The target is a CBS domain-containing protein from Microbulbifer, represented by this sequence: MKNLNVLQLHEFDKLVFPDEFSELSLDSPALSFMSDFKSHHPALLTRSVSALDAAQVMQAGHLSALLVLDREGVFTGLLTADDISYQRVMQRVAEGVPRQELTVGDLMRARSELKILSYQQVEKSSIRDVLEAMRRQGQRDCLVVDLHNHHVRGLICASEVGKRLHADIQINAVPTFADIQRAVSPAH

Its binding site spans helices, strands and loops, and combines hydrophobic side chains with polar and charged ones. The starting design is a helical minibinder of 67 residues: MSLKELFRELGAENDPSFYYALSKFLERQRDGEPEAGDEALRRYFSMKGKDPEKNLRRVKEWFEERR

Computed backbone of the complex, before any changes:
């Protein structure tokens, strides 16, 4: 049994609010940037939903990413704003697939293509460490997996990292982790 | 009615579990099993303490408008 010291409130003890803790830096814990699926329901769609419907859901819900399930409820892929961008959709249309026939399953990154970091390492890391680990992967997102329990525990999106670090992004595309690292790291 | 207006009317604008229920509804409409899709939405609204038949009717009105 642990003994707890019961103390009086001191006149210097201040009430704090969430916005006093909202400023993040490269040295902030990586978990502060993760969408944690133990705390929040992930945004989900099924793979058979049309790409047009998925785009409307993402726009209406202000979503940067969706996890994709098959009909049986098994996690099969990840759909991000880049995956359903006008450029990506038109590329598939140019290959002869009618735009109205494209589905989430056609555009998503399949489970086998996803790059991950272990939760065990991420929980001990800064966001600087995540950016360095991911800089050569060409990816815009990263799943965080609890390797001991085999749980997809969360998601880190480069665009959201950049927003929260107030990165000055000078490109016309959805940023990769490398783009964010370049924007927030002092040169020289 | 736009999808964004539908989300707002249903009180589901920031509720990811609604997006999953809606996706099952759309999938089952496509698969010719509309009652299973209806039930997914009824269950969602019931879990959120909302009138399942009123809100399901609104989703169906939105769905029919886009046909």

All structures and binding outcomes here are predictions, with no experimental measurements behind them. Each round mutates the parent sequence, meaning the best design so far, and only improvements are carried forward.

Round 1 introduces asparagine in place of Arg66 into the parent sequence and produces a predicted loss in binding. Arg66, in the binder's C-terminal loop, forms a salt bridge with target Asp53. The variant has no reliable bound model, but a short, neutral amide presumably cannot replace that charge pair.

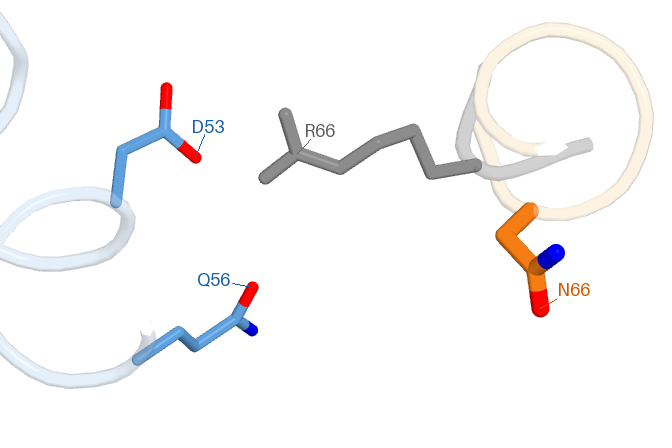
Asparagine in place of Arg66, overlaid on the parent pose near target Asp53 and Gln56, with the old side chain gray, the new one orange and target residues blue. These views use one predicted model apiece and draw its polar contacts as dashes; some don't hold up in repeat predictions, and the text doesn't count them.

In round 2, tryptophan in place of Arg30 compromises the predicted affinity. From binder helix 2, the arginine hydrogen-bonds to the backbone of target Ser48. The variant cannot be placed with confidence; a rigid indole may be unable to reach a carbonyl as the flexible arginine does.

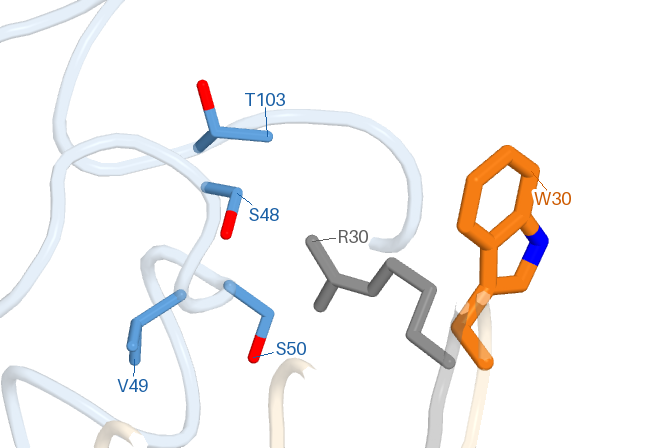
Tryptophan in place of Arg30, overlaid on the parent pose near target Ser48, Val49, Ser50 and Thr103.

In round 3, glutamate in place of Pro16 is a step backward in predicted binding. This proline, early in helix 2, rests against target His41 and Ala43. A carboxylate may be costly to desolvate there, although the variant's position is too uncertain to tell.

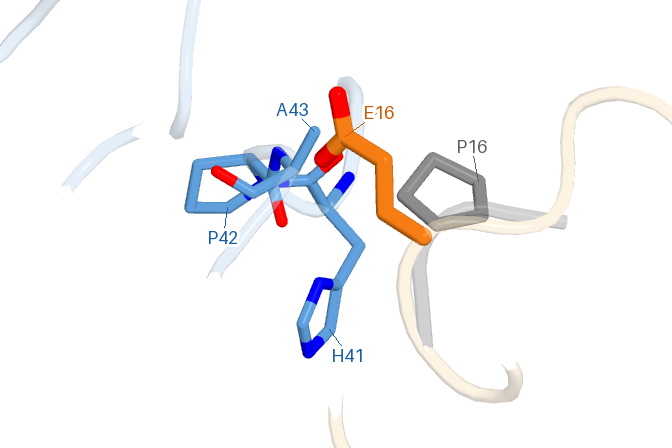
Glutamate in place of Pro16, overlaid on the parent pose near target His41, Pro42 and Ala43.

For aspartate in place of Leu22, round 4 computes weaker binding. Leu22 lies in helix 2 and makes no persistent target contact, yet the variant lacks a well-defined binding mode. The effect may be indirect, since aspartate is poor at both forming helices and supporting hydrophobic packing within the binder.

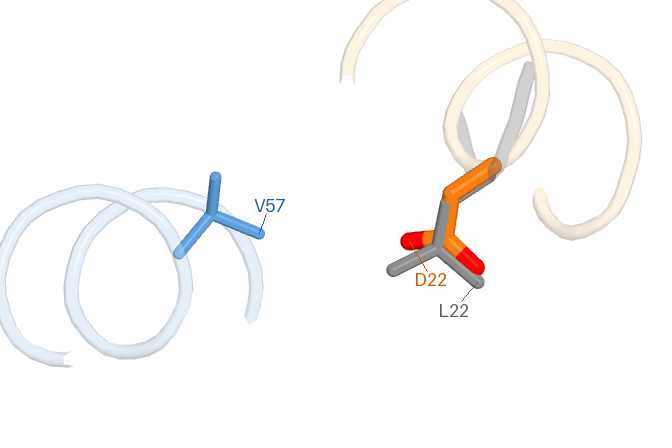
Aspartate in place of Leu22, overlaid on the parent pose near target Val57.

Round 5 combines threonine in place of Pro16, asparagine in place of Leu26 and tyrosine in place of Arg28, a set predicted to be unfavorable for binding. Along helix 2, Pro16 meets target His41 and Ala43, Leu26 meets target Asp53, and Arg28 lies against the like-charged target Arg71. No dependable complex emerges, and the loss cannot be assigned to any one mutation.

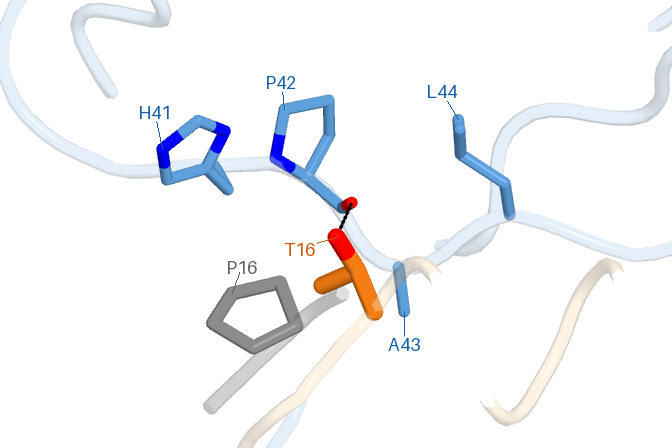
Threonine in place of Pro16, with target His41, Pro42, Ala43 and Leu44.

In round 6, isoleucine in place of Arg30 produces a loss in modelled binding. Again the variant's placement is unresolved. With aromatic and aliphatic replacements both faring worse, the likely requirement is a long, polar side chain that can donate a hydrogen bond to the backbone of target Ser48.

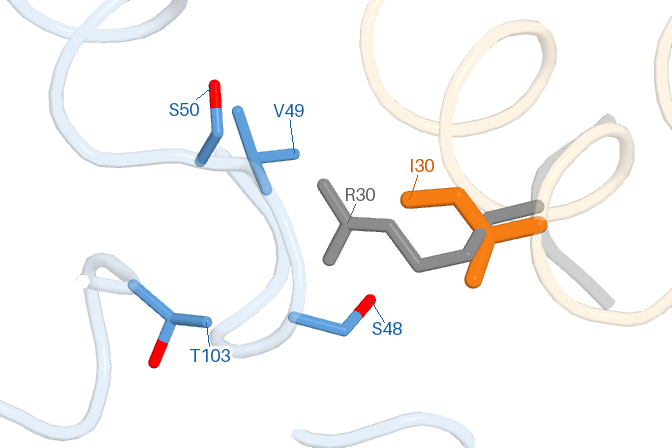
Isoleucine in place of Arg30, overlaid on the parent pose near target Ser48, Val49, Ser50 and Thr103.

In round 7, isoleucine in place of Tyr19 gives a greatly improved predicted affinity. Both side chains reach from helix 2 to target Val57 and Leu63, but the compact, nonpolar isoleucine may fit this hydrophobic patch better and let the binder settle differently. Consistent with that, binder Lys4 now touches and hydrogen-bonds to target His62, while binder Pro16 leaves target Ala43. Binder Ser23 trades a hydrogen bond to the backbone of target Thr46 for one made through its own backbone. Ile19 enters the parent sequence.

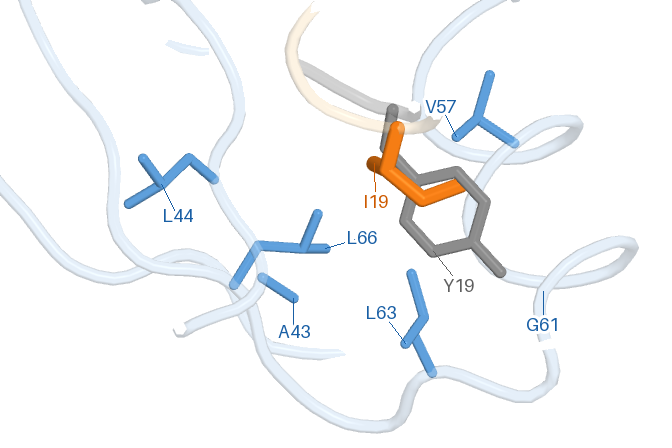
Isoleucine in place of Tyr19, with target Ala43, Leu44, Val57, Gly61, Leu63 and Leu66.

In round 8, tyrosine in place of Phe7 is a large step backward in predicted binding. The helix 1 phenylalanine covers target Ala60 and Gly61, whereas tyrosine keeps only Ala60. Binder Lys4 also loses target His62, and binder Ile19 loses target Leu63. The added hydroxyl probably obstructs the close approach that small alanine and glycine residues allow.

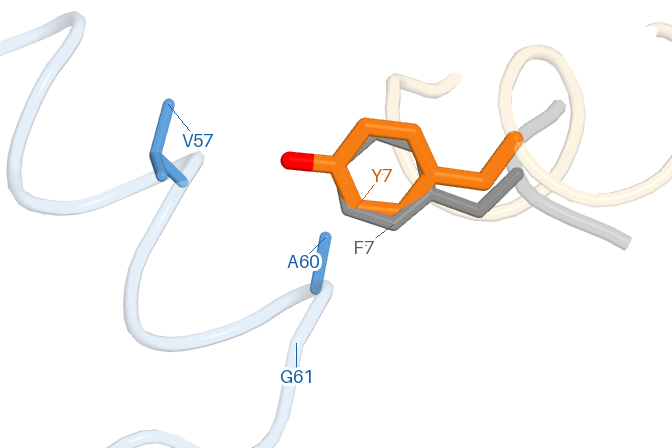
Tyrosine in place of Phe7, with target Val57, Ala60 and Gly61.

For serine in place of Asn14, round 9 computes much weaker binding. Either residue in this binder loop only grazes target Gly61, so local contacts do not explain the result. Binder Lys4 parts from target His62, and the backbone of binder Ser23 from target Thr46, suggesting that asparagine shapes the loop that aligns helices 1 and 2.

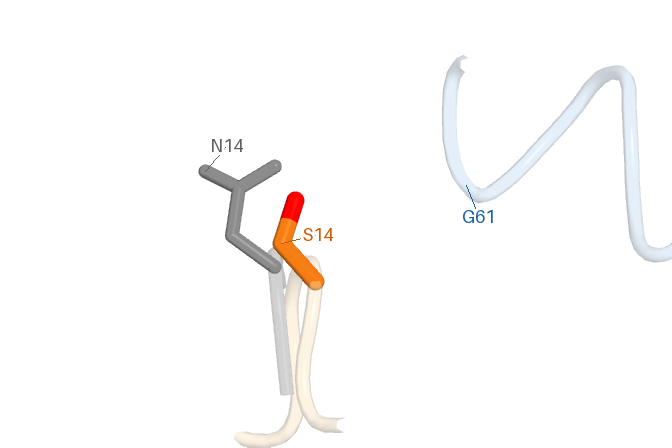
Serine in place of Asn14, with target Gly61.

In round 10, glutamine in place of Leu26 is predicted to be highly unfavorable for binding. The leucine lies against target Asp53, and the variant yields no trustworthy bound arrangement. A charged neighbor need not call for a polar partner: nonpolar packing seems to matter here, which also fits the asparagine in round 5.

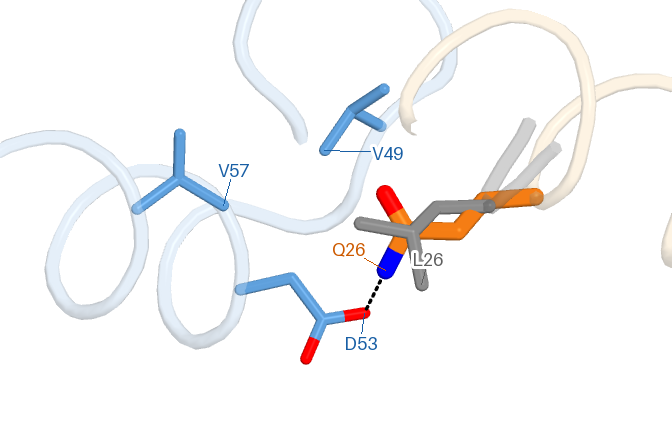
Glutamine in place of Leu26, with target Val49, Asp53 and Val57.

In round 11, serine in place of Pro16 produces a predicted loss in binding. Serine keeps proline's contact with target His41, hydrogen-bonds to that residue's backbone and reaches target Ala43. However, binder Lys4 no longer rests on target His62, and backbone-mediated hydrogen bonds from binder Ser23 and Glu27 to target Thr46 and Ser48, respectively, disappear. These distant losses apparently outweigh the local gain.

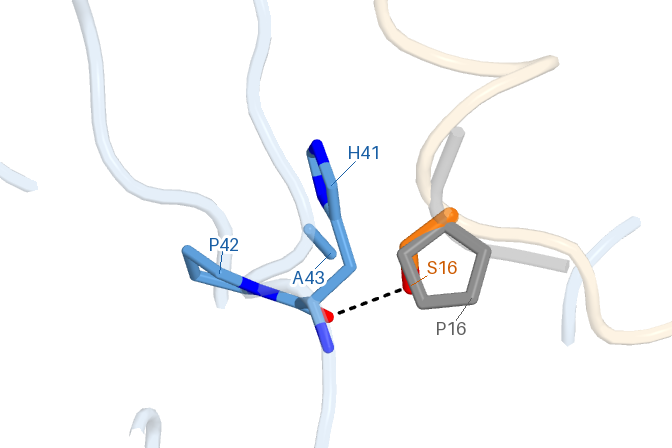
Serine in place of Pro16, with target His41, Pro42 and Ala43.

In round 12, tyrosine in place of Arg66 severely compromises the expected affinity. In the current parent sequence, the arginine both pairs with target Asp53 and hydrogen-bonds to target Gln56. The variant's pose is uncertain, but tyrosine, like asparagine, offers hydrogen bonding without positive charge, which appears insufficient.

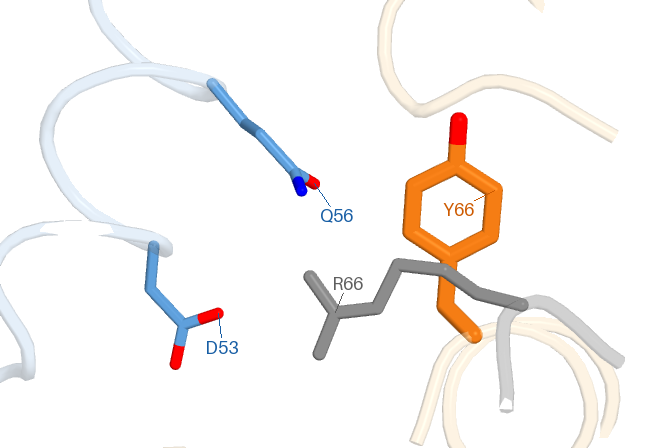
Tyrosine in place of Arg66, with target Asp53 and Gln56.

In round 13, methionine in place of Leu3, tryptophan in place of Arg28 and tyrosine in place of Glu33 are together a large step backward in predicted binding. In helix 1, methionine preserves leucine's contacts with target Gln56, Val57 and Ala60. Tryptophan removes a like charge beside target Arg71 but scarcely reaches that residue, and tyrosine gives up the binder loop's salt bridge to it without finding another partner. The backbone-mediated bonds of binder Ser23 and Glu27 also go. The missing salt bridge is a plausible cause, but it is not tested alone.

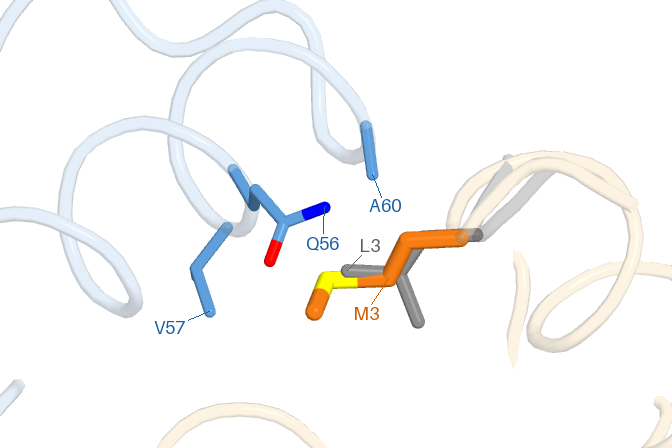
Methionine in place of Leu3, with target Gln56, Val57 and Ala60.

For histidine in place of Tyr20, proline in place of Leu22 and phenylalanine in place of Arg66, round 14 computes much weaker binding. Binder Tyr20 normally covers target Leu44, Thr46 and Leu69, while binder Leu22 brushes target Val57. Without a credible bound model, several explanations remain open: histidine offers less hydrophobic surface, proline may distort helix 2, and phenylalanine cannot make arginine's bonds to target Asp53 and Gln56.

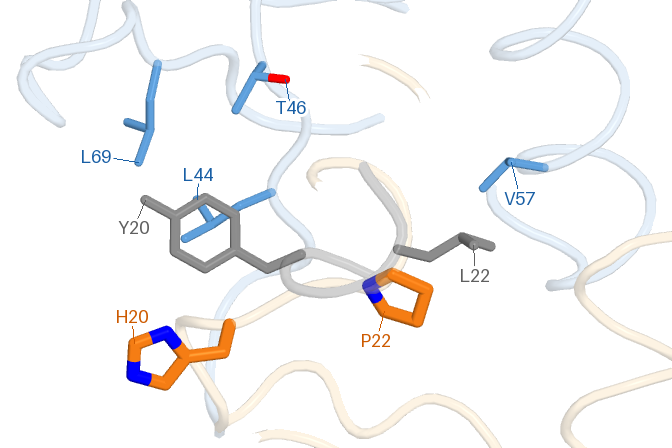
Histidine in place of Tyr20 and proline in place of Leu22, overlaid on the parent pose near target Leu44, Thr46, Val57 and Leu69.

In round 15, phenylalanine in place of Tyr20 is unfavorable for predicted binding. The ring still meets target Leu44 and Leu69 but loses target Thr46. Binder Ser23 gains side-chain hydrogen bonds to that threonine while losing the one through its own backbone. The tyrosine hydroxyl may help seat helix 2 on this partly polar strand surface.

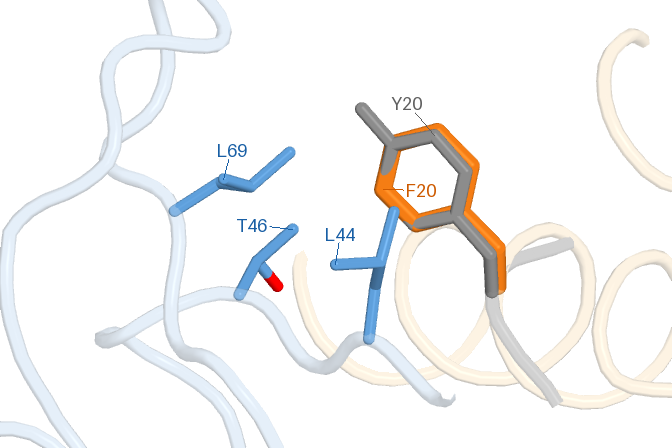
Phenylalanine in place of Tyr20, with target Leu44, Thr46 and Leu69.

In round 16, glutamate in place of Lys4 produces a predicted gain in binding. Both helix 1 residues lie against target Ala60 and His62 and hydrogen-bond to the histidine, so the contacts alone do not explain the difference. A carboxylate may be the better partner for an imidazole that donates a hydrogen bond or carries some positive charge. Glu4 joins Ile19 in the parent sequence.

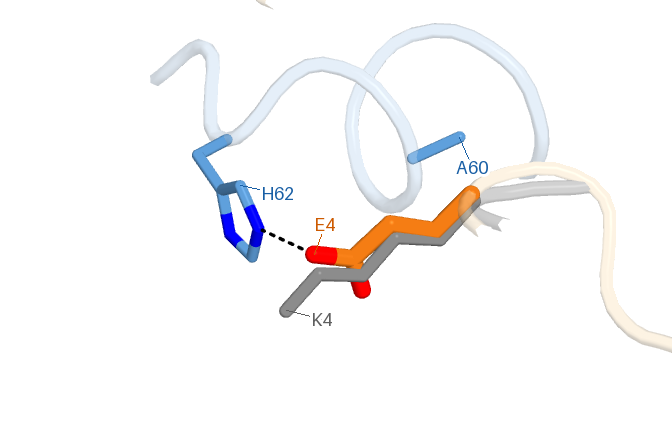
Glutamate in place of Lys4, with target Ala60 and His62.

In round 17, phenylalanine in place of Arg66 gives a greatly compromised predicted affinity. The bonds to target Asp53 and Gln56 vanish, and the ring finds no lasting contact. Binder Arg67 comes to touch target Asp53 without restoring the salt bridge. Binder Glu4 also loses packing against target His62, and binder Glu27 loses hydrogen bonds to target Thr46 and the Ser48 backbone. All the replacements for Arg66 thus point toward a need for its charge and reach.

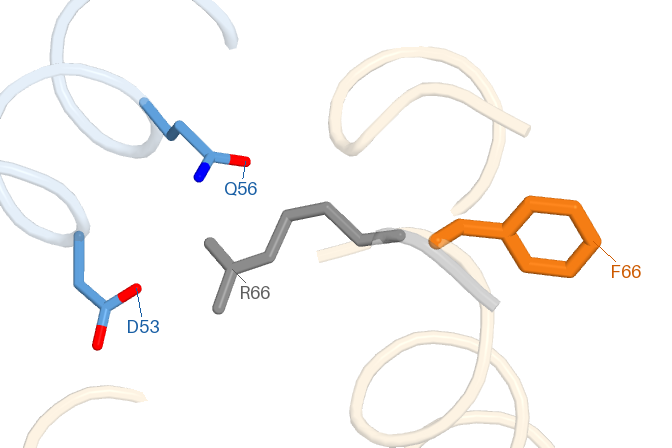
Phenylalanine in place of Arg66, with target Asp53 and Gln56.

In round 18, asparagine in place of Pro16, leucine in place of Asp31 and serine in place of Glu64 are together an improvement in predicted binding. Where proline touches only target His41, asparagine spreads across His41, Pro42 and Ala43 and hydrogen-bonds to the His41 backbone. Further along helix 2, leucine exchanges aspartate's salt bridge with target Arg71 for packing against target Ser48 and Arg71, while binder Arg28 stops pressing on that arginine. Position 64, in helix 4, has no persistent target contact before or after. Broader packing may explain the gain, but no mutation can take sole credit, and serine at position 16 makes a similar hydrogen bond while faring worse. All three mutations are kept.

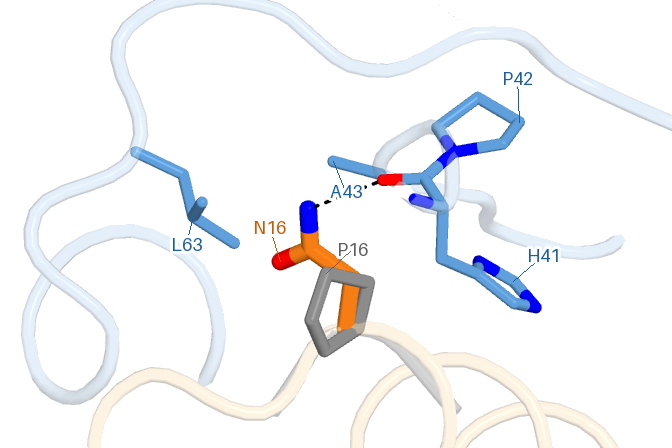
Asparagine in place of Pro16, with target His41, Pro42, Ala43 and Leu63.

The best design carries Glu4, Asn16, Ile19, Leu31 and Ser64, and is predicted to bind far better than the starting design. Its sequence is: MSLEELFRELGAENDNSFIYALSKFLERQRLGEPEAGDEALRRYFSMKGKDPEKNLRRVKEWFSERR

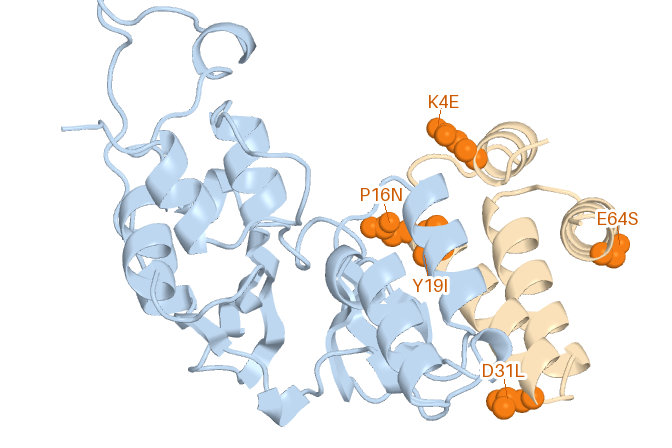
The final complex, with the target pale blue, the binder pale orange and the side chains that differ from the start as orange spheres.

For this target, the predictions favor a closely fitted hydrophobic center. Binder Ile19, the source of the largest gain, meets target Val57 and Leu63, while binder Leu3 and Phe7 cover the helix around target Ala60. Binder Leu26 supplies nonpolar packing against target Val49 and Asp53. Aromatic preferences are local: phenylalanine is preferred at binder position 7, but tyrosine at position 20, over target Leu44 and Leu69.

Around this center, the predictions favor specific polar partners: binder Arg66 for target Asp53 and Gln56, binder Glu4 for target His62, and binder Arg30 for the backbones of target Ser48, Gln100 and Glu101. Binder Ser23 and Glu27 hydrogen-bond to target Thr46, though neither is tested by mutation. Binder Asn16 and Leu31 are supported only in combination with Ser64, and with binder Glu33 still paired to target Arg71.

The changes to avoid, on the same computed evidence, are neutral replacements for binder Arg66, hydrophobic ones for Arg30, polar ones for Leu26, and glutamate or serine at position 16. Binder Asn14 and Leu22 are also best retained, since residues that hardly meet the target may still hold the contacting helices in place.